# A nanobody against a DUF302 domain-containing protein

Target, a DUF302 domain-containing protein from Pseudomonadota: MMRLPRRSEGLYLVLCLLLWSAGARASEPPAGDGVRMVPLHATLLQASTTKPFEDVREEIEFAITERNFRITGRNTIGAALRKRGFPDFPDVEVIHFCNLQNAREVLLLDPGFVAQMPCRITLHEQNGRVIISAILLPEDNPDERVNAFARRLNRQLREIVDFALYGF

Starting nanobody, numbered sequentially along the chain: QVQLQESGGGLVQAGGSLRLSCAGSGRLDENYILAWFRQAPGKEREFVSSITYDGAHTVYRDSVKGRFTIARDNAANAVYLQMNSLKPEDTAVYYCAARNQLTRSEYWGQGTQVTVSS

Co-folded model of the target and the binder:
């Protein structure tokens, strides 16, 4: 049962309204018509290994599916370029994956978060190594429940990469 | 060549603990990652945990994280798996494995049975 003190109720309500209005303004910034640019800050999770590219790809995909994600697509950019007349182009791949229960949970809290959910891991060859990269989900949402979701998924991204490096 | 031998399996009640040991013969130098796998009847063998030579990197299957701890003793040429808070679904034959990161050679033990009763 929620209880509001008599005198401090008024002060508490005013503070709540001010905080709620500020939070609503920060979480409800509908752009008017037209295009705008919104700066974002992102952290890149990145690792490298001398393991063969095919092994890394297989281990990443295994670690993704073991965590109840579904692989929804692959862009085999390096292979596509080799077929298009660049036969020495190194391997470059993007692996897309998703968990719809996770997506439902976070998007009910903040529909705009979909723009910042890069559910993907990239692999590319460089200087005799395989480079594994993922853009981490932002953890600076006004809604802490979204941040808790982001932290959980970012931990899973780290675990997927760790398996590719040190699992077999 | 490397040979691996597991020990420490047995019957334990749910919530109990066991410590598995894997003794290696042959050289398990810095090029080897050591691991534990398990296989329940009728299921495919599955990764449980792994550890690098210096112990700086450990990997765990999600379902055992926080309950199992892998450790490596290079002087004893051995790897261990401390299994706490055991559940019936942990029942399996547990295998010790080693993979050379340079040559990709793999070596496997013969397994030790772990049975967790409710």
């Amino acid at each position: 049962m929620m209880r509001l003190p008599r005198r401090s109720e008024g002060l508490y309500l005013v503070l709540c309204l001010l905080l709620w209005s500020a939070g609503a303004r920060a979480s409800e910034p509908p752009a008017g018509d037209g295009v705008r640019m919104v700066p974002l800050h992102a952290t890149l999770l990145q690792a490298s290994t001398t393991k063969p590219f095919e092994d890394v790809r297989e281990e990443i995909e295994f670690a993704i599916t073991e965590r109840n994600f579904r692989i929804t697509g692959r862009n085999t950019i390096g292979a596509a370029l080799r077929k298009r007349g660049f036969p020495d182009f190194p391997d470059v791949e993007v692996i897309h994956f998703c968990n719809l229960q996770n997506a439902r949970e976070v998007l009910l809290l903040d529909p705009g978060f979909v723009a910042q959910m890069p559910c993907r891991i990239t692999l590319h060859e460089q200087n005799g190594r395989v480079i594994i990269s993922a853009i981490l989900l932002p953890e600076d949402n006004p809604d802490e429940r979204v941040n808790a979701f982001a932290r959980r998924l970012n931990r899973q991204l780290r675990e997927i990469v760790d398996f590719a490096l040190y699992g077999f | 060549q490397v040979q691996l031998q597991e020990s420490g399996g047995g019957l334990v009640q749910a919530g109990g603990s066991l410590r598995l040991s894997c003794a290696g013969s042959g050289r398990l130098d810095e090029n080897y990652i050591l691991a534990w796998f398990r296989q329940a009847p009728g299921k495919e063998r599955e990764f449980v945990s792994s550890i690098t030579y210096d112990g700086a990197h450990t990997v765990y299957r999600d379902s055992v994280k926080g309950r199992f701890t892998i450790a490596r003793d290079n002087a004893a040429n051995a790897v261990y798996l401390q299994m706490n808070s055991l559940k019936p679904e942990d029942t399996a034959v547990y295998y010790c494995a080693a993979r050379n990161q340079l040559t990709r050679s793999e070596y496997w033990g013969q397994g030790t049975q772990v049975t967790v009763s409710s």

All structures and binding effects here are predictions from computer-modelled interfaces, not measurements.

## Around the target's C-terminus

The first mutant changes the binder's alanine 35 to lysine and alanine 98 to valine. Ala35, in CDR1, rests against the target's last residue, Phe168, which Ala98 in CDR3 only grazes. Honestly, the prediction looks like a large step backward. No reliable pose emerges. A long, charged lysine may crowd the aromatic ring, though the pair cannot isolate that effect.

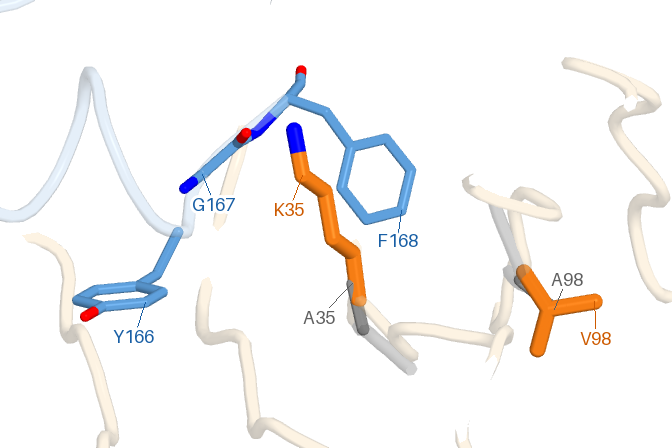
Alanine 35 to lysine and alanine 98 to valine, overlaid on the earlier pose near Tyr166, Gly167 and Phe168, with old side chains gray, new ones orange and target residues blue. These views use one predicted model apiece and draw its polar contacts as dashes; the discussion ignores those that don't recur across predictions.

Next, CDR3's glutamate 106 goes to methionine. Glu106 just brushes the target's Phe168. For this binder, predicted association is strongly disfavored relative to the best design so far, still the starting sequence. Its placement is uncertain, and so faint an original contact does not explain the loss.

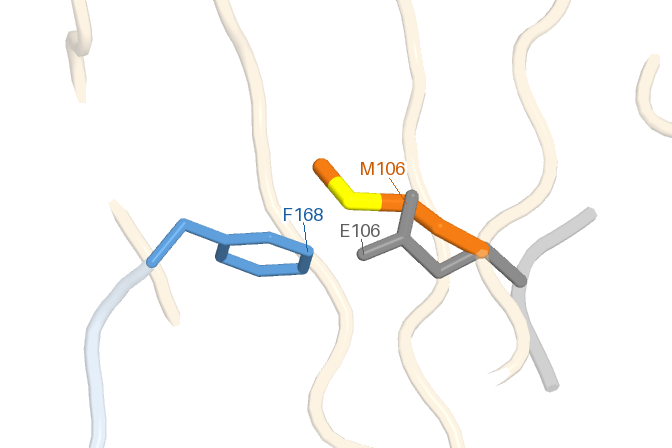
Glutamate 106 to methionine, beside the target's Phe168.

Another mutant pairs histidine 57 to tyrosine with leucine 102 to glutamate. His57, in CDR2, lies against the target's Tyr166 and hydrogen-bonds to it, while Leu102 in CDR3 has no lasting contact. Relative to the best design so far, the pair weakens the predicted association. The complex cannot be modelled dependably. A larger ring at 57 might disturb the hydrogen bond, but Glu102 could also contribute.

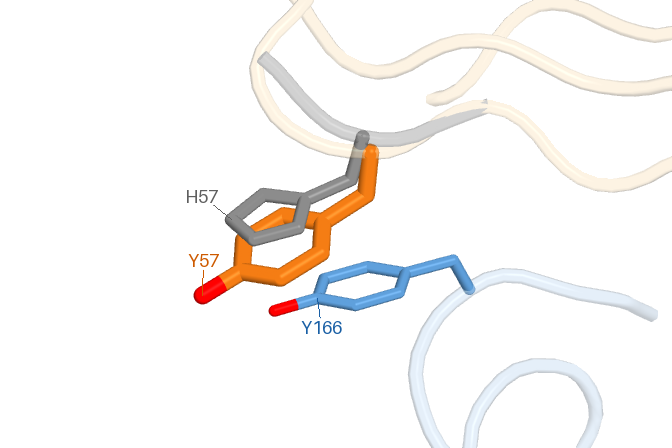
Histidine 57 to tyrosine, overlaid on the earlier pose beside the target's Tyr166.

Back at the edge of the target's Phe168, the binder's glutamate 106 goes to asparagine. Honestly, this looks like a step backward in predicted binding, again without a trustworthy pose. Both a polar and a nonpolar replacement fare poorly, for reasons the contacts leave open.

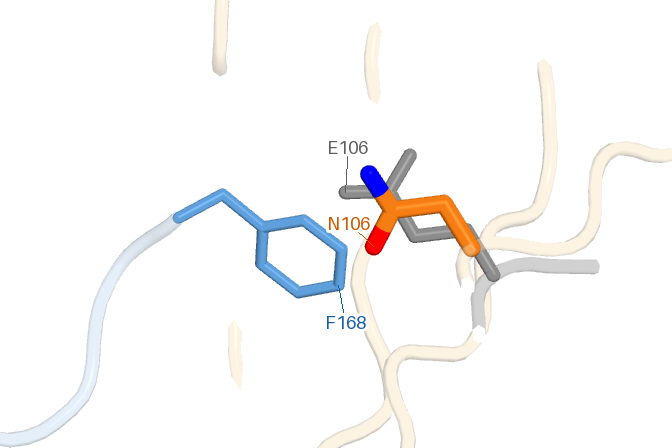
Glutamate 106 to asparagine, beside the target's Phe168.

## CDR1 and CDR2 at the target's Tyr166

CDR2's serine 50 goes to arginine. Ser50 hydrogen-bonds to the backbone of the target's Tyr166. For the binder carrying arginine, modelled association is heavily disfavored against the best design so far. No convincing arrangement appears. Serine's short reach suggests the chains sit close here, leaving little room for arginine.

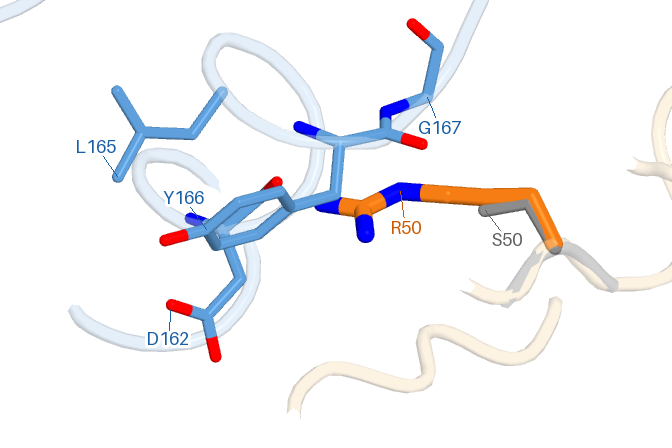
Serine 50 to arginine, overlaid on the earlier pose near the target's Asp162, Leu165, Tyr166 and Gly167.

The next substitutions are isoleucine 33 to tyrosine and threonine 52 to alanine. Ile33, in CDR1, contacts the target's Tyr166 and Phe168, and Thr52 in CDR2 leans on Tyr166. Relative to the best design so far, they greatly weaken the computed association. The pose is unresolved. Added bulk at 33, lost contact at 52, or both may spoil the fit.

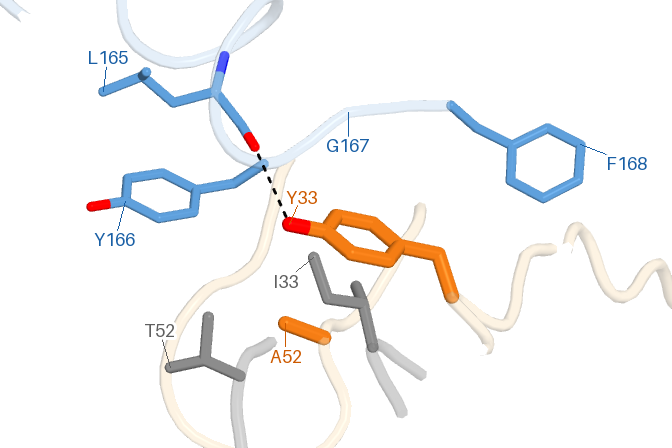
Isoleucine 33 to tyrosine and threonine 52 to alanine, near the target's Leu165 through Phe168.

Serine 50 to arginine now comes with threonine 52 to valine, replacing two binder residues that touch the target's Tyr166. Honestly, the prediction looks like a major setback, with no dependable pose. Arg50 alone is similarly damaging, so we learn little about valine except that it offers no rescue.

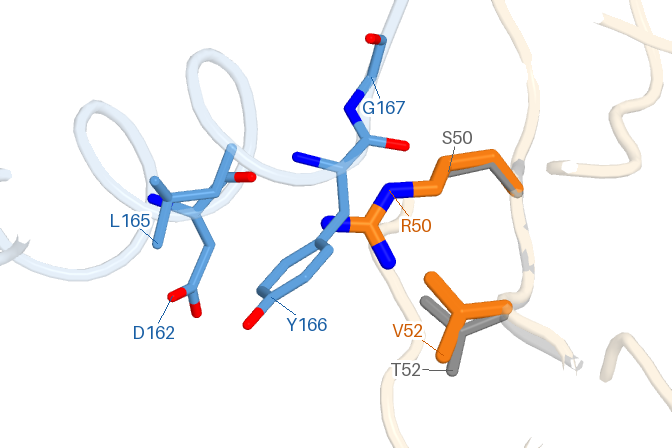
Serine 50 to arginine and threonine 52 to valine, overlaid on the earlier pose near the target's Asp162, Leu165, Tyr166 and Gly167.

Now isoleucine 33 goes to serine and threonine 52 to asparagine. Both original side chains touch the target's Tyr166, and Ile33 also reaches Phe168. For this binder, predicted association is far less favored than for the best design so far. Its position on the target is unclear. More polar side chains plausibly cover these rings poorly, though neither substitution is tested alone.

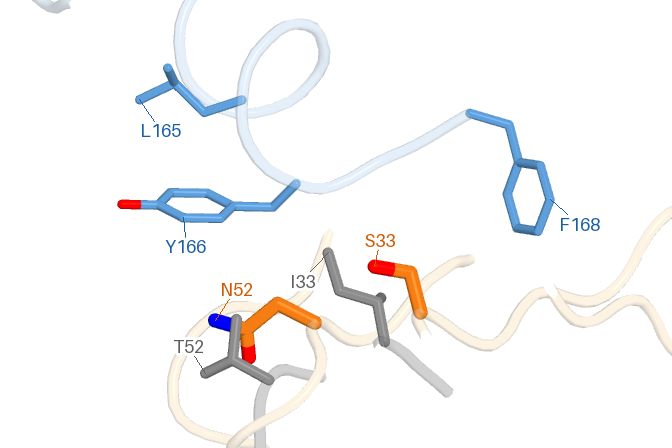
Isoleucine 33 to serine and threonine 52 to asparagine, near the target's Leu165, Tyr166 and Phe168.

## CDR3 between the target's Pro52 and Phe168

This mutant combines alanine 98 to valine with arginine 104 to tryptophan. Ala98 skims the target's Phe168, while Arg104 touches Pro52 and forms a salt bridge with Asp55. Relative to the best design so far, the pair greatly strengthens the predicted association, and both substitutions are carried forward.

Val98 still only skims Phe168. Trp104 gives up the salt bridge but lies across the target's Thr50, Lys51 and Pro52, hydrogen-bonding to Thr50's side chain and backbone. A broad ring with a hydrogen-bond donor seems well suited to this loop, although Val98 may share the credit. Valine's presence here also points to Lys35 as the first mutant's likelier problem.

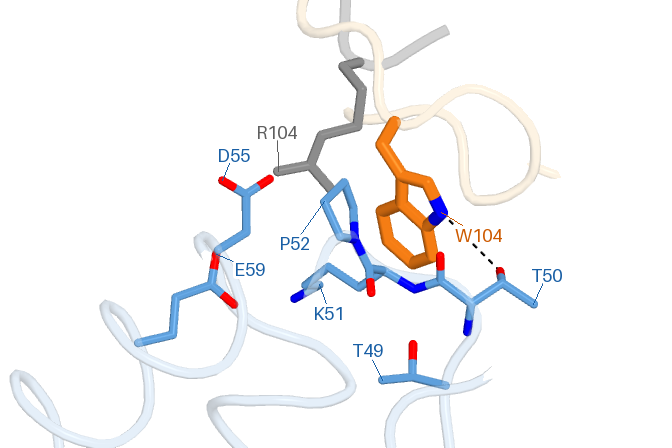
Arginine 104 to tryptophan, near the target's Thr49 through Pro52, Asp55 and Glu59.

From this design, arginine 99 goes to isoleucine and tryptophan 104 to glutamate. Trp104 covers the target's Thr50 loop. Arg99 touches Phe168 and forms salt bridges with Asp55 and Glu59, despite the like charge of nearby Lys51. Honestly, predicted binding takes a long step backward. No pose is reliable. The mutant loses a ring and a positive charge while adding a negative charge near an acidic helix, and any of these could hurt.

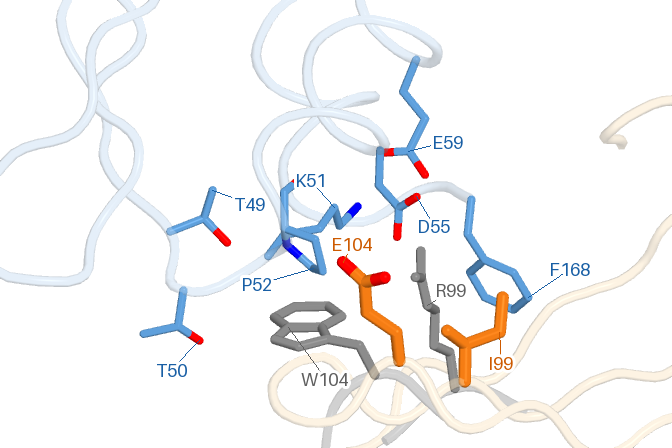
Arginine 99 to isoleucine and tryptophan 104 to glutamate, overlaid on the earlier pose near the target's Thr49 through Pro52, Asp55, Glu59 and Phe168.

Tryptophan 104 to glutamate is next paired with histidine 57 to glutamate. These rings contact the target's Thr50 loop and Tyr166, respectively. For the binder carrying both glutamates, computed association is sharply disfavored relative to the best design so far. The binding geometry is uncertain. Replacing rings with carboxylates probably sacrifices packing, in proportions we cannot separate.

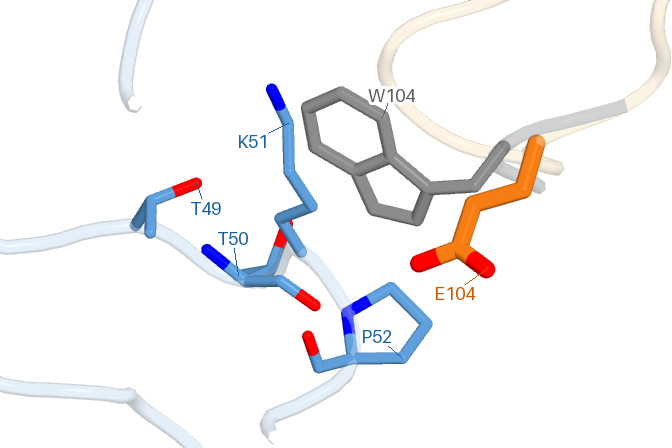
Tryptophan 104 to glutamate, overlaid on the earlier pose near the target's Thr49 through Pro52.

Then glutamate 106, which now rests against the target's Phe168, goes to alanine. Relative to the best design so far, this greatly weakens the modelled association and leaves no credible pose. Lost contact with the ring may matter, but size alone cannot explain this position, since the longer methionine also fares badly.

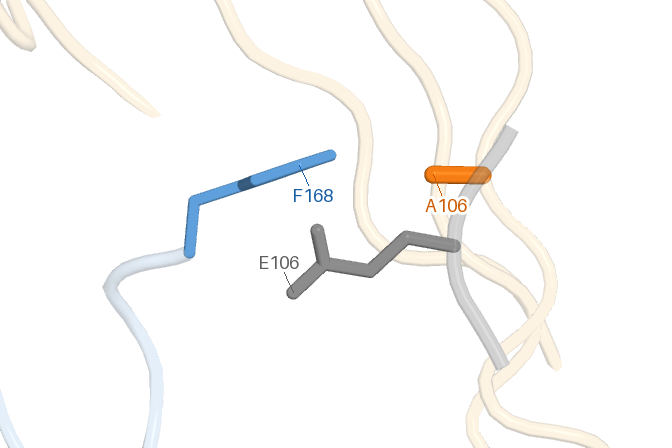
Glutamate 106 to alanine, beside the target's Phe168.

## Along the target's final helix and tail

Glutamate 106 to alanine now accompanies valine 59 to phenylalanine. Glu106 contacts the target's Phe168, and Val59 in CDR2 contacts Phe163 and Tyr166. Honestly, this looks like an improvement in predicted binding, and both substitutions are kept.

Phe59 spreads over the target's Asp162, Phe163, Tyr166 and Gly167, while Ala106 hardly reaches Phe168. Neighbors adjust: the binder's Phe47 trades Gly167 for Phe62, Ser50 moves its hydrogen bond to the backbone of Gly167, and Thr52 draws away from Tyr166. Because Ala106 alone is harmful, the gain points to Phe59, probably through wider coverage of an aromatic surface. A substitution's effect can depend on its company.

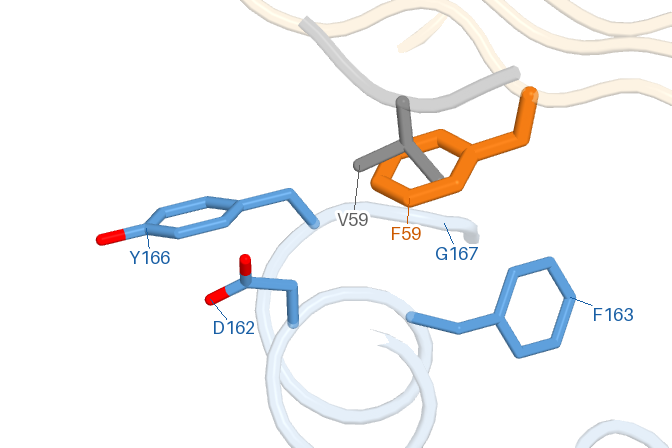
Valine 59 to phenylalanine, near the target's Asp162, Phe163, Tyr166 and Gly167.

Next, isoleucine 33, which touches the target's Tyr166 and Phe168, goes to proline. For this binder, predicted association is on par with the best design so far, and Ile33 stays. Pro33 keeps only a glancing contact with Tyr166. Isoleucine's packing therefore seems dispensable in this background, which cautions against blaming position 33 alone for the earlier paired losses.

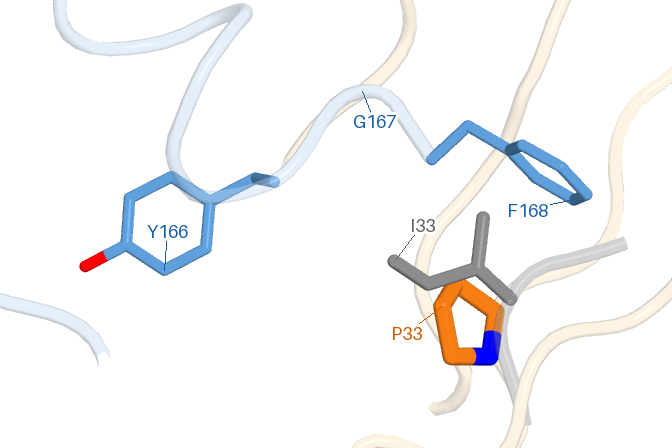
Isoleucine 33 to proline, near the target's Tyr166, Gly167 and Phe168.

In CDR3, serine 105, which has no persistent target contact, goes to valine. Relative to the best design so far, this strengthens the predicted association, and it is retained. Val105 makes no steady contact either. Elsewhere, the binder's Ile33 reaches Gly167, Ala106 settles against Phe168, and Arg99 gains a hydrogen bond to Phe168's backbone while losing its salt bridge with Glu59. The effect is presumably indirect, perhaps through a branched side chain shaping CDR3.

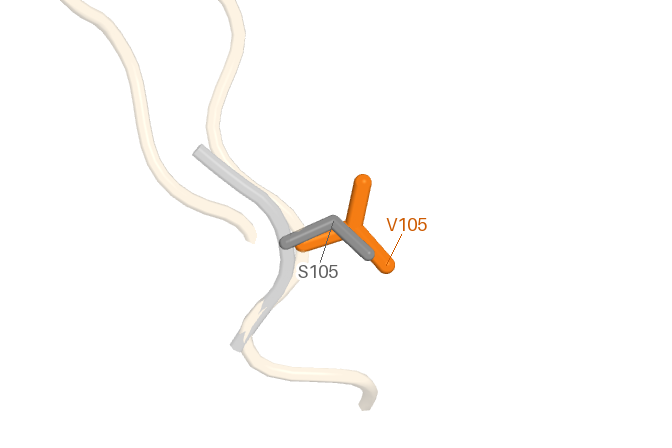
Serine 105 to valine, with no target residue close enough to be drawn.

Another mutant changes threonine 52 to arginine and histidine 57 to glutamate. Thr52 now only brushes the target's Tyr166, while His57 still lies against it. Honestly, the prediction looks like a big step backward, and no firm pose emerges. Every mutant replacing His57 fares worse, suggesting that its ring matters, but each also carries a second substitution.

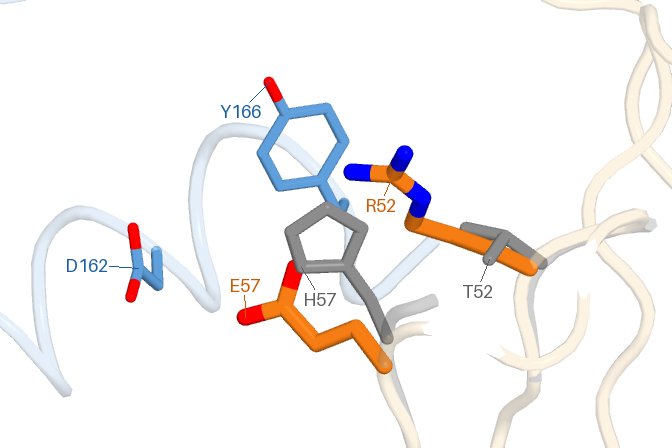
Threonine 52 to arginine and histidine 57 to glutamate, overlaid on the earlier pose near the target's Asp162 and Tyr166.

## What the target wants

The best design overall carries Phe59, Val98, Trp104, Val105 and Ala106. It is predicted to bind far better than the start, with a confidently modelled interface.

Final sequence: QVQLQESGGGLVQAGGSLRLSCAGSGRLDENYILAWFRQAPGKEREFVSSITYDGAHTFYRDSVKGRFTIARDNAANAVYLQMNSLKPEDTAVYYCAVRNQLTWVAYWGQGTQVTVSS

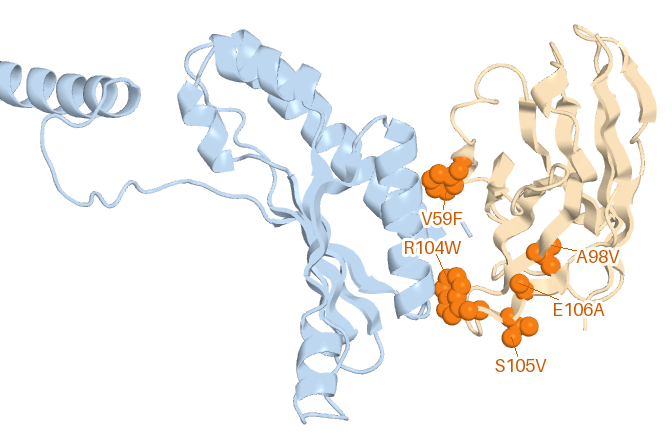
The whole final complex, with the target pale blue, the binder pale orange and side chains that differ from the start as orange spheres.

The predictions favor a largely nonpolar cradle for the target's Phe168, built from the binder's Ile33, Ala35, Phe37, Ala97, Ala106 and Trp108. Arg99 completes it, hydrogen-bonding to that residue's backbone and pairing with the target's Asp55. Along the target's Phe163 and Tyr166, they favor the rings of Phe47, His57 and Phe59, with a small hydrogen-bonding residue at binder position 50. Tryptophan at 104, introduced with Val98, appears to suit the target's Thr50 loop, and valine at 105 helps without direct contact. The binder's Arg61 and Asp62 also engage the target's Glu66, though neither is varied.

The predictions disfavor arginine at binder position 50 and replacing Glu106 on its own, with alanine accepted there only alongside Phe59. On the weaker evidence of paired substitutions, they also argue against lysine at 35, glutamate at 57 or 104, and giving up Arg99.